# An antibody Fv against the helices of a DUF305 protein

A phenylalanine stands out among the small glycines and alanines of a helical surface on this bacterial DUF305 domain-containing protein. Methionines and leucines add further nonpolar patches, bordered by lysines and acidic side chains.

Target sequence: MANAKQIANAVAGSYGKDAGDGLLKLLAGHWGAVKALTDSAKSKSVAGEDKAMNDLGMNAGAIAKFLAGANPNWKESDLDSALLMHGGDHRKQVDLMMSRAPKGEQGAAWTEMQHHMDMIADALADGIAKQFPDKAN

Starting Fv: VH: EVQLEESGPELVRPGTSVKISCKASGYDFSLSPIGWVKQRPGHGFEWIGDILPIFGKTTNNEKFRGKAILTADTSSSTAYMQLSSLTSEDSAVYFCARESYSIMSLEYWGQGTSVTVSS VL: DIVLTQAAFSNPVTLGASASISCRSSKSALYYGYVDPLYWYLQKPGQSPQLLIYQASYRHSGAPDRFSGSGSGTDFTLRISRVEAEDVGVYYCAQIEKKTLTFGGGTKLEIK

Predicted complex (target, then binder):
């Protein structure tokens, strides 16, 4: 996901390479869980889908805790809510793909997910600008 | 392999402070939270809090506000817990434990540090 | 604050039989709608706790496959098939709520 890499790069620029690498590791866990969800849906494994959704939820909590640790303008509860919404976007995309929904419907769901990611990226950028006014320039 | 080595037993007097260390190896210390847990006979386990070393951010159990201070030194891969104003209620075994990304709870535990507050 | 309730002792079991240990939470703590943040730990005599089960039903890689967890919401069960002598110890459930971890009082496994 392009927005995920942008978020990790912004954190690396403001909090150092180790913080950026740490966030990238957590985001890799996010993608791993999305892949597991897709693979389990394709193999019709309900237990695998449930595990993948649990992993997404746990990963969202870990990302929220990490980011909230870095910047007081990033409240953990707000990050939890935003990342939960994003996890639901992934579930919706997988469900539409498996039901063979029209490509227009799949494309609309993709656009909505990209909008949610843009909102998350903008909120993170605002927090960095508030903490480091000189870097906002 | 993940290993957490706690400092040795402490025998201390009431009203003083003690600082327990937890040296970590086998993983990236700075990026994983370390939690602390108190165990007393008859009282089970009580979670004290955790710290994310890279940022020094703590999550604290309200019951231990003012009692326990959590810190971390990323250069030595060591977490610390300082207990203040010690009373006999603080006599316990204290464990450090690493949290993991996929579990969000305590996965690998240190051997425990016994603290005895003589009265 | 949540309270996790466990009986202090299991029903005694013979070696090779099955055992069940219950944990009741005073509050459902479904995390993100999909996650039951409930854990099972074993503390053997003289040892540190070891994680057996996470998120109510997933076995930790260090736990033997005869351990399983079930339940959701407020009622949870740890099952041990084919109990072995080394399973002796105290079993604790733990639950996360509002980023705080709470432990049950522990259940001592008895073998007759």
């Amino acid at each position: 996901m392009a927005n995920a890499k942008q978020i990790a790069n912004a954190v690396a620029g403001s909090y150092g390479k180790d913080a950026g690498d740490g966030l990238l590791k957590l985001l890799a866990g996010h993608w791993g869980a999305v892949k597991a969800l897709t693979d389990s849906a394709k193999s019709k494994s309900v237990a695998g889908e449930d595990k993948a959704m649990n992993d997404l939820g746990m990963n969202a909590g870990a990302i929220a805790k990490f980011l909230a640790g870095a910047n007081p303008n990033w409240k953990e509860s707000d990050l939890d809510s935003a990342l939960l919404m994003h996890g639901g976007d992934h579930r919706k995309q997988v469900d539409l793909m498996m039901s063979r929904a029209p490509k227009g419907e799949q494309g609309a769901a993709w656009t909505e997910m990209q909008h949610h990611m843009d909102m998350i990226a903008d909120a993170l950028a605002d927090g960095i600008a508030k903490q480091f006014p000189d870097k906002a320039n | 392999e993940v290993q957490l080595e706690e400092s040795g037993p402490e025998l201390v007097r009431p009203g003083t402070s003690v600082k327990i260390s937890c040296k970590a190896s086998g993983y990236d210390f700075s990026l994983s939270p370390i939690g602390w847990v108190k165990q007393r006979p008859g009282h089970g386990f009580e979670w004290i809090g955790d710290i994310l070393p890279i940022f020094g951010k703590t999550t604290n159990n309200e019951k231990f506000r003012g009692k326990a201070i959590l810190t971390a030194d990323t250069s030595s891969s060591t977490a610390y817990m300082q207990l203040s104003s010690l009373t006999s209620e603080d006599s316990a075994v204290y464990f450090c434990a690493r949290e993991s990304y996929s579990i969000m709870s305590l996965e690998y535990w240190g051997q425990g540090t016994s603290v005895t507050v003589s009265s | 604050d949540i309270v996790l309730t466990q009986a202090a002792f299991s029903n005694p079991v013979t070696l090779g039989a099955s055992a069940s240990i219950s944990c009741r939470s005073s509050k459902s703590a479904l995390y993100y709608g999909y996650v039951d943040p409930l854990y099972w730990y074993l503390q053997k005599p003289g040892q540190s706790p070891q994680l057996l089960i996470y998120q109510a039903s997933y076995r930790h890689s260090g736990a033997p496959d005869r351990f399983s967890g079930s339940g959701s919401g407020t009622d949870f069960t740890l099952r041990i098939s084919r109990v072995e002598a080394e399973d002796v110890g105290v079993y604790y459930c733990a639950q996360i709520e509002k980023k705080t971890l709470t432990f049950g009082g522990g259940t001592k496994l008895e073998i007759k």

Binder residues carry H: for the heavy chain or L: for the light chain and are numbered sequentially along each chain; target residues have no prefix. Every structure and effect described here comes from a computer model's assessment of the interface, with nothing measured. Each trial modifies the running best, initially the starting Fv, and is compared with it.

## Trial 1: L:Y32N

L:Y32N is expected to be a weaker binder. The original CDR-L1 tyrosine lies across G57, A60, G61, D80 and L84, hydrogen bonding to D80 and the G61 backbone. Asparagine plausibly lacks the reach and surface to replace it, although the variant cannot be positioned reliably enough to check.

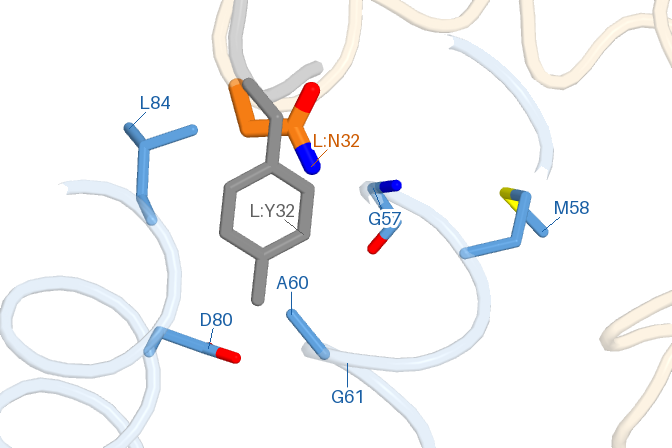
L:Y32N beside G57, G61, D80 and L84, with the old side chain gray, the new one orange and target residues blue. The close-ups each come from a single predicted structure, whose polar contacts are dashed; the text counts only contacts that most of the models share.

## Trial 2: L:Y34G

L:Y34G is predicted to diminish binding sharply. This CDR-L1 tyrosine rests against M53, a favorable pairing of an aromatic ring with methionine. Glycine removes the side chain and may also loosen the loop. No dependable binding geometry emerges.

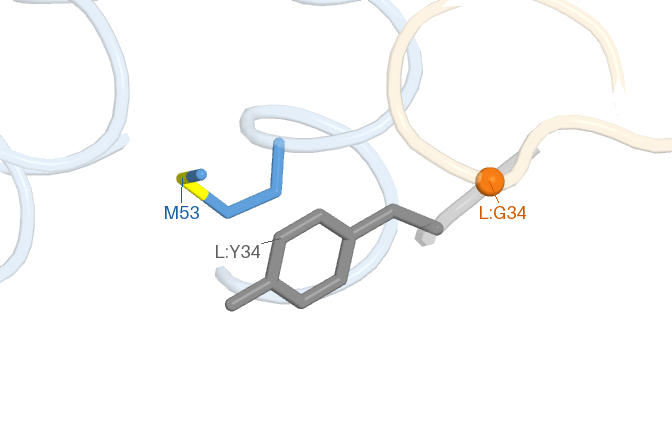
L:Y34G next to target M53.

## Trial 3: H:I54V

H:I54V ranks far lower. The CDR-H2 isoleucine touches D18 and A19, and valine is just one carbon smaller. A close fit may matter here, but the variant's placement is uncertain and the contacts do not explain so large an effect.

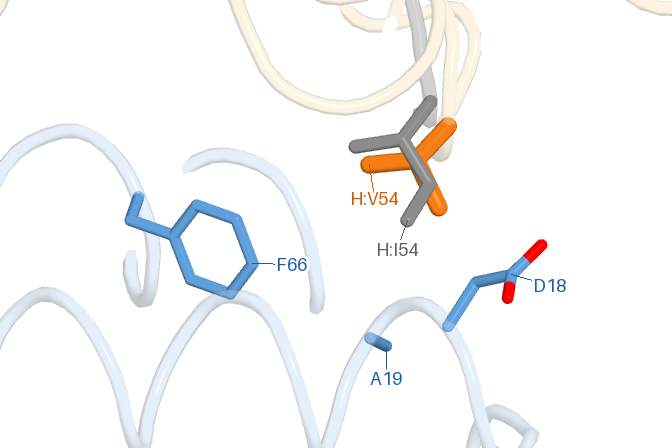
H:I54V with target D18, A19 and F66.

## Trial 4: H:L52Y + L:Y32D

With H:L52Y + L:Y32D, predicted binding is essentially unchanged. In CDR-H2, the tyrosine keeps the leucine's contact with F66 and adds K65. L:D32 retains only L84 from its predecessor's contacts and sits near the similarly charged D80.

Elsewhere, L:Y34 gains contact with L84 and a hydrogen bond to its backbone, while H:L31 leaves F66 and L:V35 leaves N54. Gains may offset losses, so the L:32 ring appears dispensable in some settings. Neither substitution is kept.

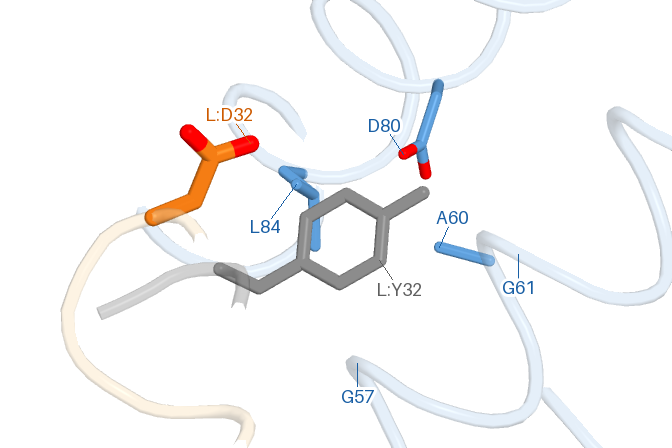
L:Y32D among target G57, G61, D80 and L84.

## Trial 5: H:F55H + L:Y32H

H:F55H + L:Y32H is predicted to destabilize the complex greatly. H:F55, in CDR-H2, covers A19, F66, G69 and A70, a nonpolar patch that probably suits phenylalanine better than the smaller, polar histidine. L:Y32 also gives up its hydroxyl. With paired changes and no trustworthy arrangement, the loss cannot be assigned to either.

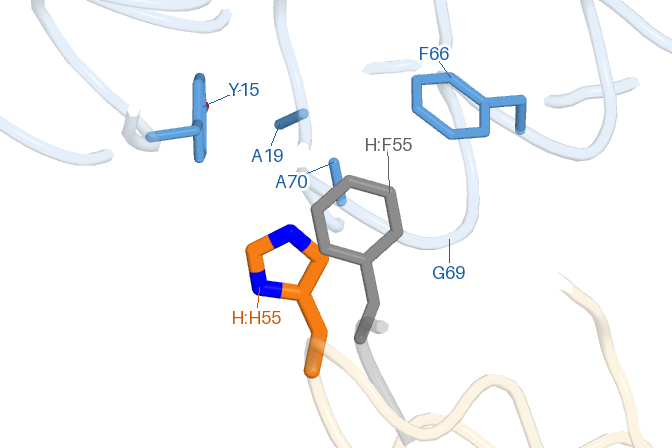
H:F55H with target Y15, A19, F66, G69 and A70.

## Trial 6: L:Y58H

Predicted binding is reduced by L:Y58H. The CDR-L2 tyrosine leans on K51 and N54 and hydrogen bonds to N54. Histidine's shorter reach may prevent it from doing both jobs, though the model leaves the new contacts unresolved.

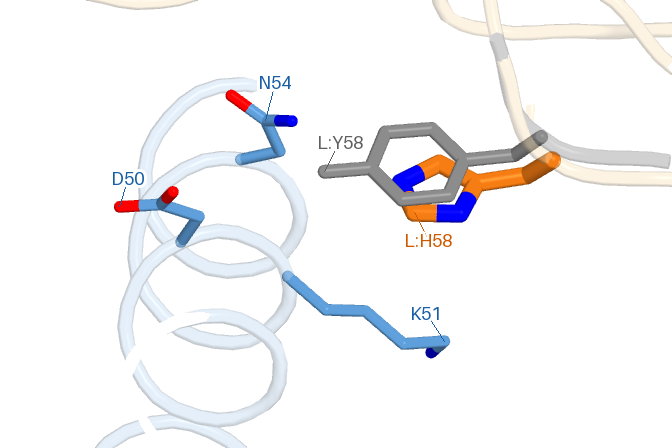
L:Y58H near target D50, K51 and N54.

## Trial 7: H:D50N + L:Y34W

H:D50N + L:Y34W is expected to be a much weaker binder. Asparagine removes the charge behind the salt bridge from H:D50, in CDR-H2, to K65. Tryptophan puts a bulkier ring in the position facing M53. Lost attraction or crowding could be responsible, and the complex is too uncertain to distinguish them.

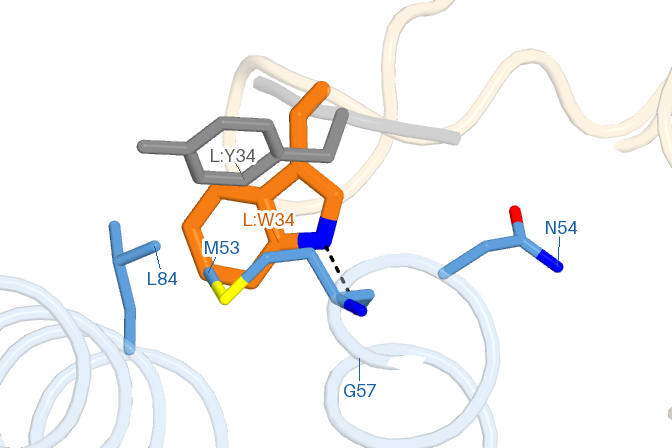
L:Y34W with target M53, N54, G57 and L84.

## Trial 8: L:Y34E

L:Y34E ranks much lower. Glutamate replaces the ring beside M53 with a charged group that favors water, probably a poor match for methionine. The model again finds no convincing fit.

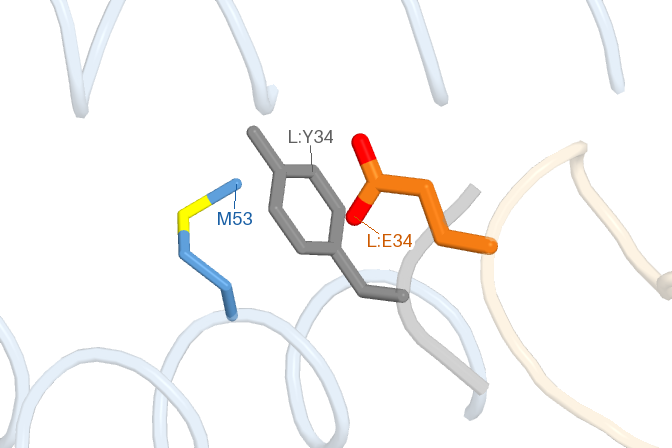
L:Y34E beside target M53.

## Trial 9: L:Y34I

L:Y34I is predicted to diminish binding, though less severely than glycine or glutamate. Isoleucine preserves nonpolar bulk, which may soften the loss, but lacks tyrosine's length, flat face and hydroxyl. Whether it reaches M53 is unclear because the binding mode is poorly defined.

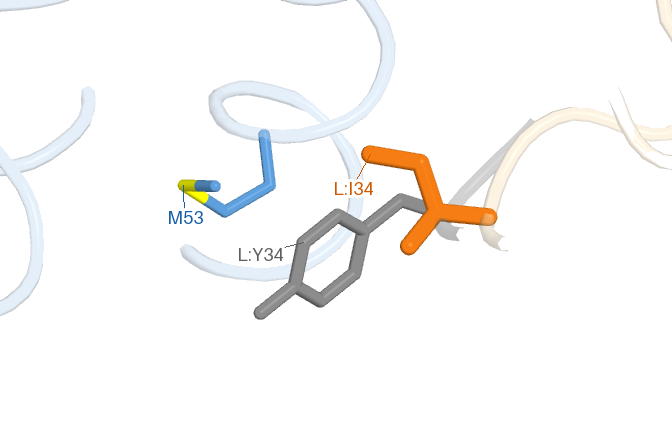
L:Y34I alongside target M53.

## Trial 10: H:L31T + H:T59E

H:L31T + H:T59E is expected to be a stronger binder. In CDR-H1, threonine keeps the leucine's contacts with G22 and F66. In CDR-H2, a threonine that only grazes K65 becomes a glutamate close to E76, a normally repulsive pairing. L:K99 also loses its salt bridge to D80.

These contacts do not explain the gain, and neither substitution is tested alone. Both enter the running best.

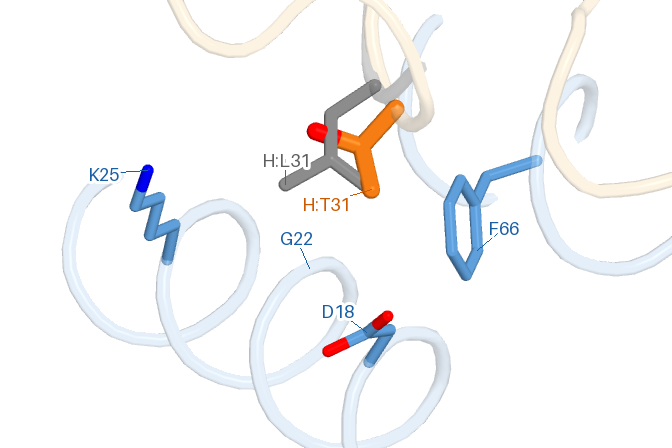
H:L31T with target D18, G22, K25 and F66.

## Trial 11: L:Y34I + L:Y54R

L:Y34I + L:Y54R leaves predicted binding about the same. L:I34 makes no persistent target contact, giving up M53. At framework position L:54, a tyrosine that merely brushes K51 and M58 becomes an arginine that forms a salt bridge with D55, despite the nearby positive K51.

In CDR-H3, H:I103 takes over contact with M58 from H:M104 and makes a backbone-to-backbone hydrogen bond with it, while the H:Y101 backbone bonds to N59. L:Y31 loses its hydrogen bond to D80. The new interactions may compensate for the missing L:34 ring, but the background also differs from trial 9. The pair is not retained.

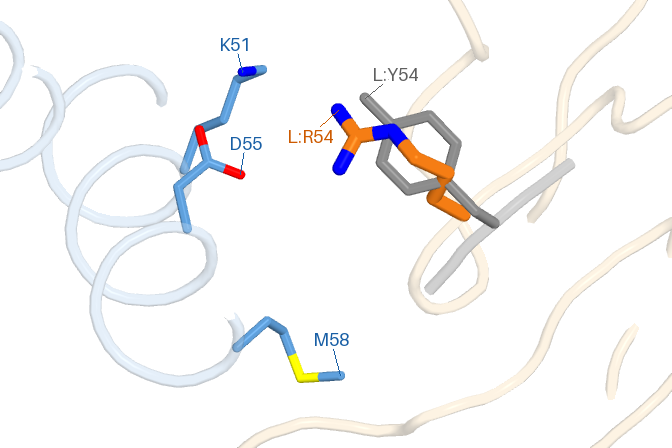
L:Y54R among target K51, D55 and M58.

## Trial 12: H:F55D + L:Y54E

Predicted binding is greatly reduced with H:F55D + L:Y54E. In the running best, H:F55 contacts Y15 as well as A19, F66, G69 and A70. Burying aspartate there would probably be costly, consistent with the histidine pair in trial 5. However, L:54 also trades a ring for a charge near K51 and M58, and no reliable structure separates their effects.

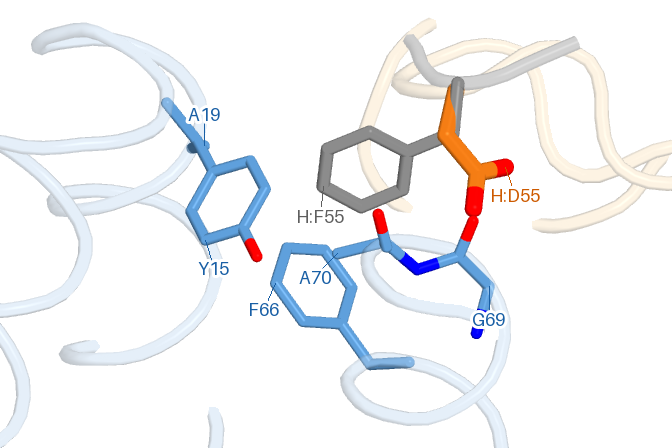
H:F55D laid onto the earlier design's pose, with target Y15, A19, F66, G69 and A70.

## Trial 13: L:Y31K

L:Y31K is predicted to boost binding. The CDR-L1 tyrosine contacts G57 and G61 and hydrogen bonds to D80. Lysine instead forms a salt bridge with D80 and lies against L84. Its charged tip and nonpolar stem appear well matched to an acid beside a leucine.

The neighbors adjust too: L:Y32 exchanges G57 for S81, and L:Y34 gains contact with L84 and a hydrogen bond to its backbone. H:T31 loses G22, and H:E99 loses a salt bridge to K65. The lysine joins the running best.

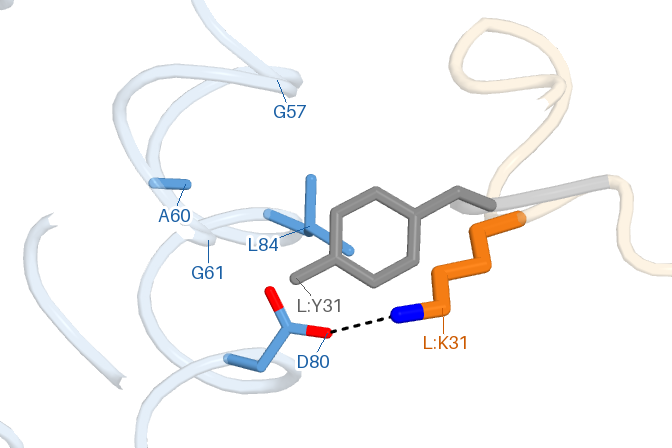
L:Y31K with target G57, G61, D80 and L84.

## Trial 14: H:T31V

H:T31V ranks about level with the running best. Valine has nearly the same shape as threonine and maintains contact with F66, suggesting that the hydroxyl contributes little. L:Y32 slips away from S81 with no evident overall cost. Threonine stays.

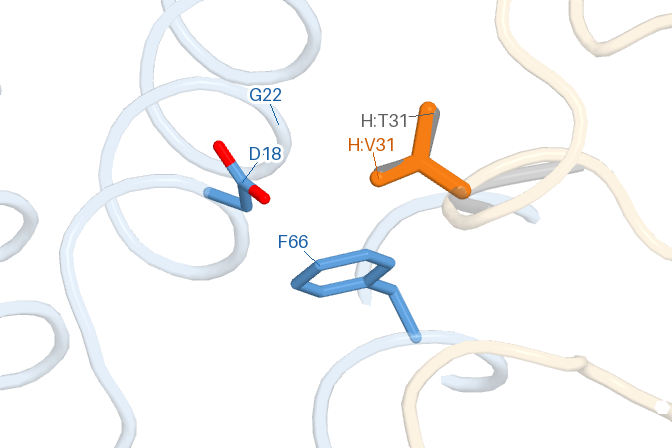
H:T31V near target D18, G22 and F66.

## Trial 15: H:P33S + L:T100P

H:P33S + L:T100P is predicted to destabilize the complex. The CDR-H1 proline sits against K65, which serine scarcely reaches. Neither residue at L:100, in CDR-L3, contacts the target consistently, but moving prolines could reshape either loop.

The contacts from L:K31 to L84, L:Y32 to S81 and L:Y54 to M58 disappear. H:T31 regains G22, L:V35 meets M58, and H:E99 recovers its K65 salt bridge, apparently without making up the difference. Either substitution could be responsible, and neither is kept.

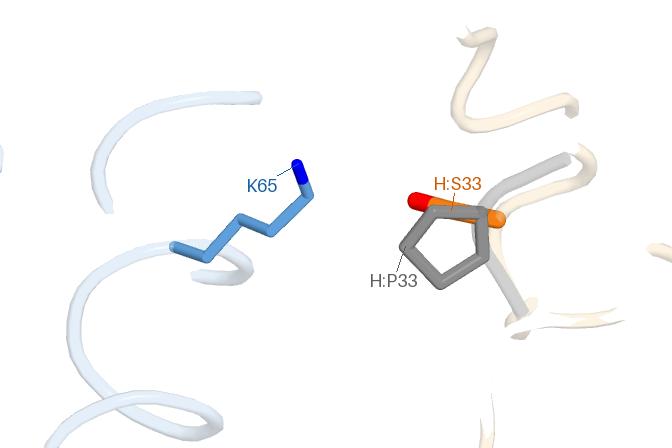
H:P33S beside target K65.

## Trial 16: H:T31V + H:E99D

For H:T31V + H:E99D, predicted binding is effectively unchanged. Valine again holds the F66 contact. In CDR-H3, glutamate and the shorter aspartate both make only glancing contact with K65. Since valine alone is neutral, shortening this acid seems to matter little. The running best stands.

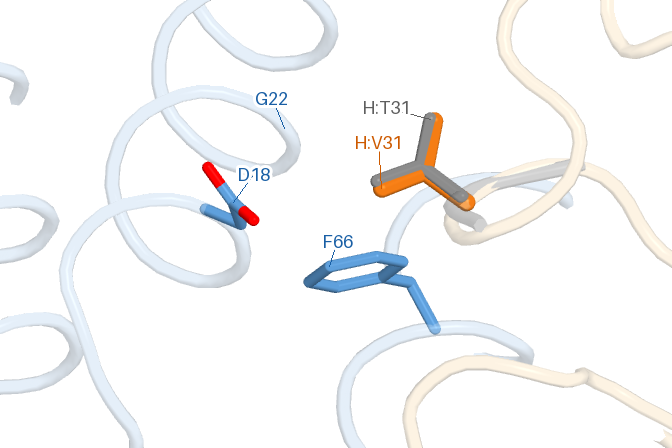
H:T31V, from the paired variant, with target D18, G22 and F66.

## The resulting design

The best design comes from trial 13 and carries H:L31T + H:T59E + L:Y31K. It ranks far higher than the starting Fv, with moderate confidence in its predicted interface.

Final Fv: VH: EVQLEESGPELVRPGTSVKISCKASGYDFSTSPIGWVKQRPGHGFEWIGDILPIFGKTENNEKFRGKAILTADTSSSTAYMQLSSLTSEDSAVYFCARESYSIMSLEYWGQGTSVTVSS VL: DIVLTQAAFSNPVTLGASASISCRSSKSALKYGYVDPLYWYLQKPGQSPQLLIYQASYRHSGAPDRFSGSGSGTDFTLRISRVEAEDVGVYYCAQIEKKTLTFGGGTKLEIK

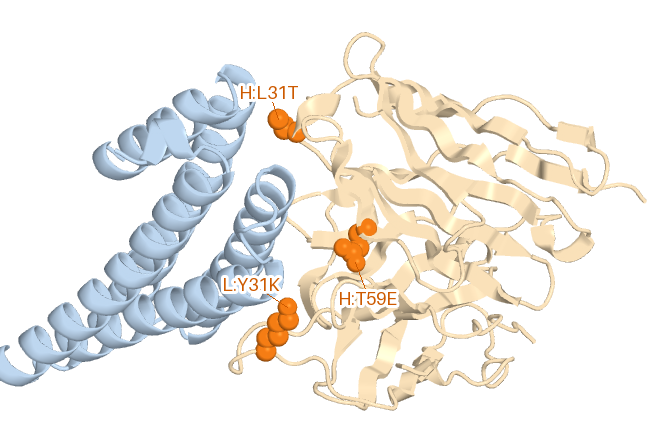
The whole final complex, with the target pale blue, the binder pale orange and side chains that differ from the start as orange spheres.

## What this target wants from a binder

Around F66, the predictions favor nonpolar coverage from H:L52, H:I54 and H:F55, with either threonine or valine at H:31. Keep isoleucine at H:54 facing D18 and A19. Polar replacements at H:55 look unfavorable, although they appear only in pairs.

On the light-chain side, the predictions favor lysine at L:31 for D80 and L84, and tyrosine at L:34 for M53 and L84. Tyrosines are also preferred at L:58, against K51 and N54, and at L:32. Avoid glycine or glutamate at L:34 and histidine at L:58. Losing the ring at L:32 or L:34 is tolerated only alongside other changes.

Between these patches, H:Y101 and H:M104 cover L26, M58 and A62, though neither is varied. K65 meets the acid of H:D50 and the ring of H:P33, both worth preserving on the evidence of paired trials. H:E59 belongs to the favored design, but its own contribution remains unknown.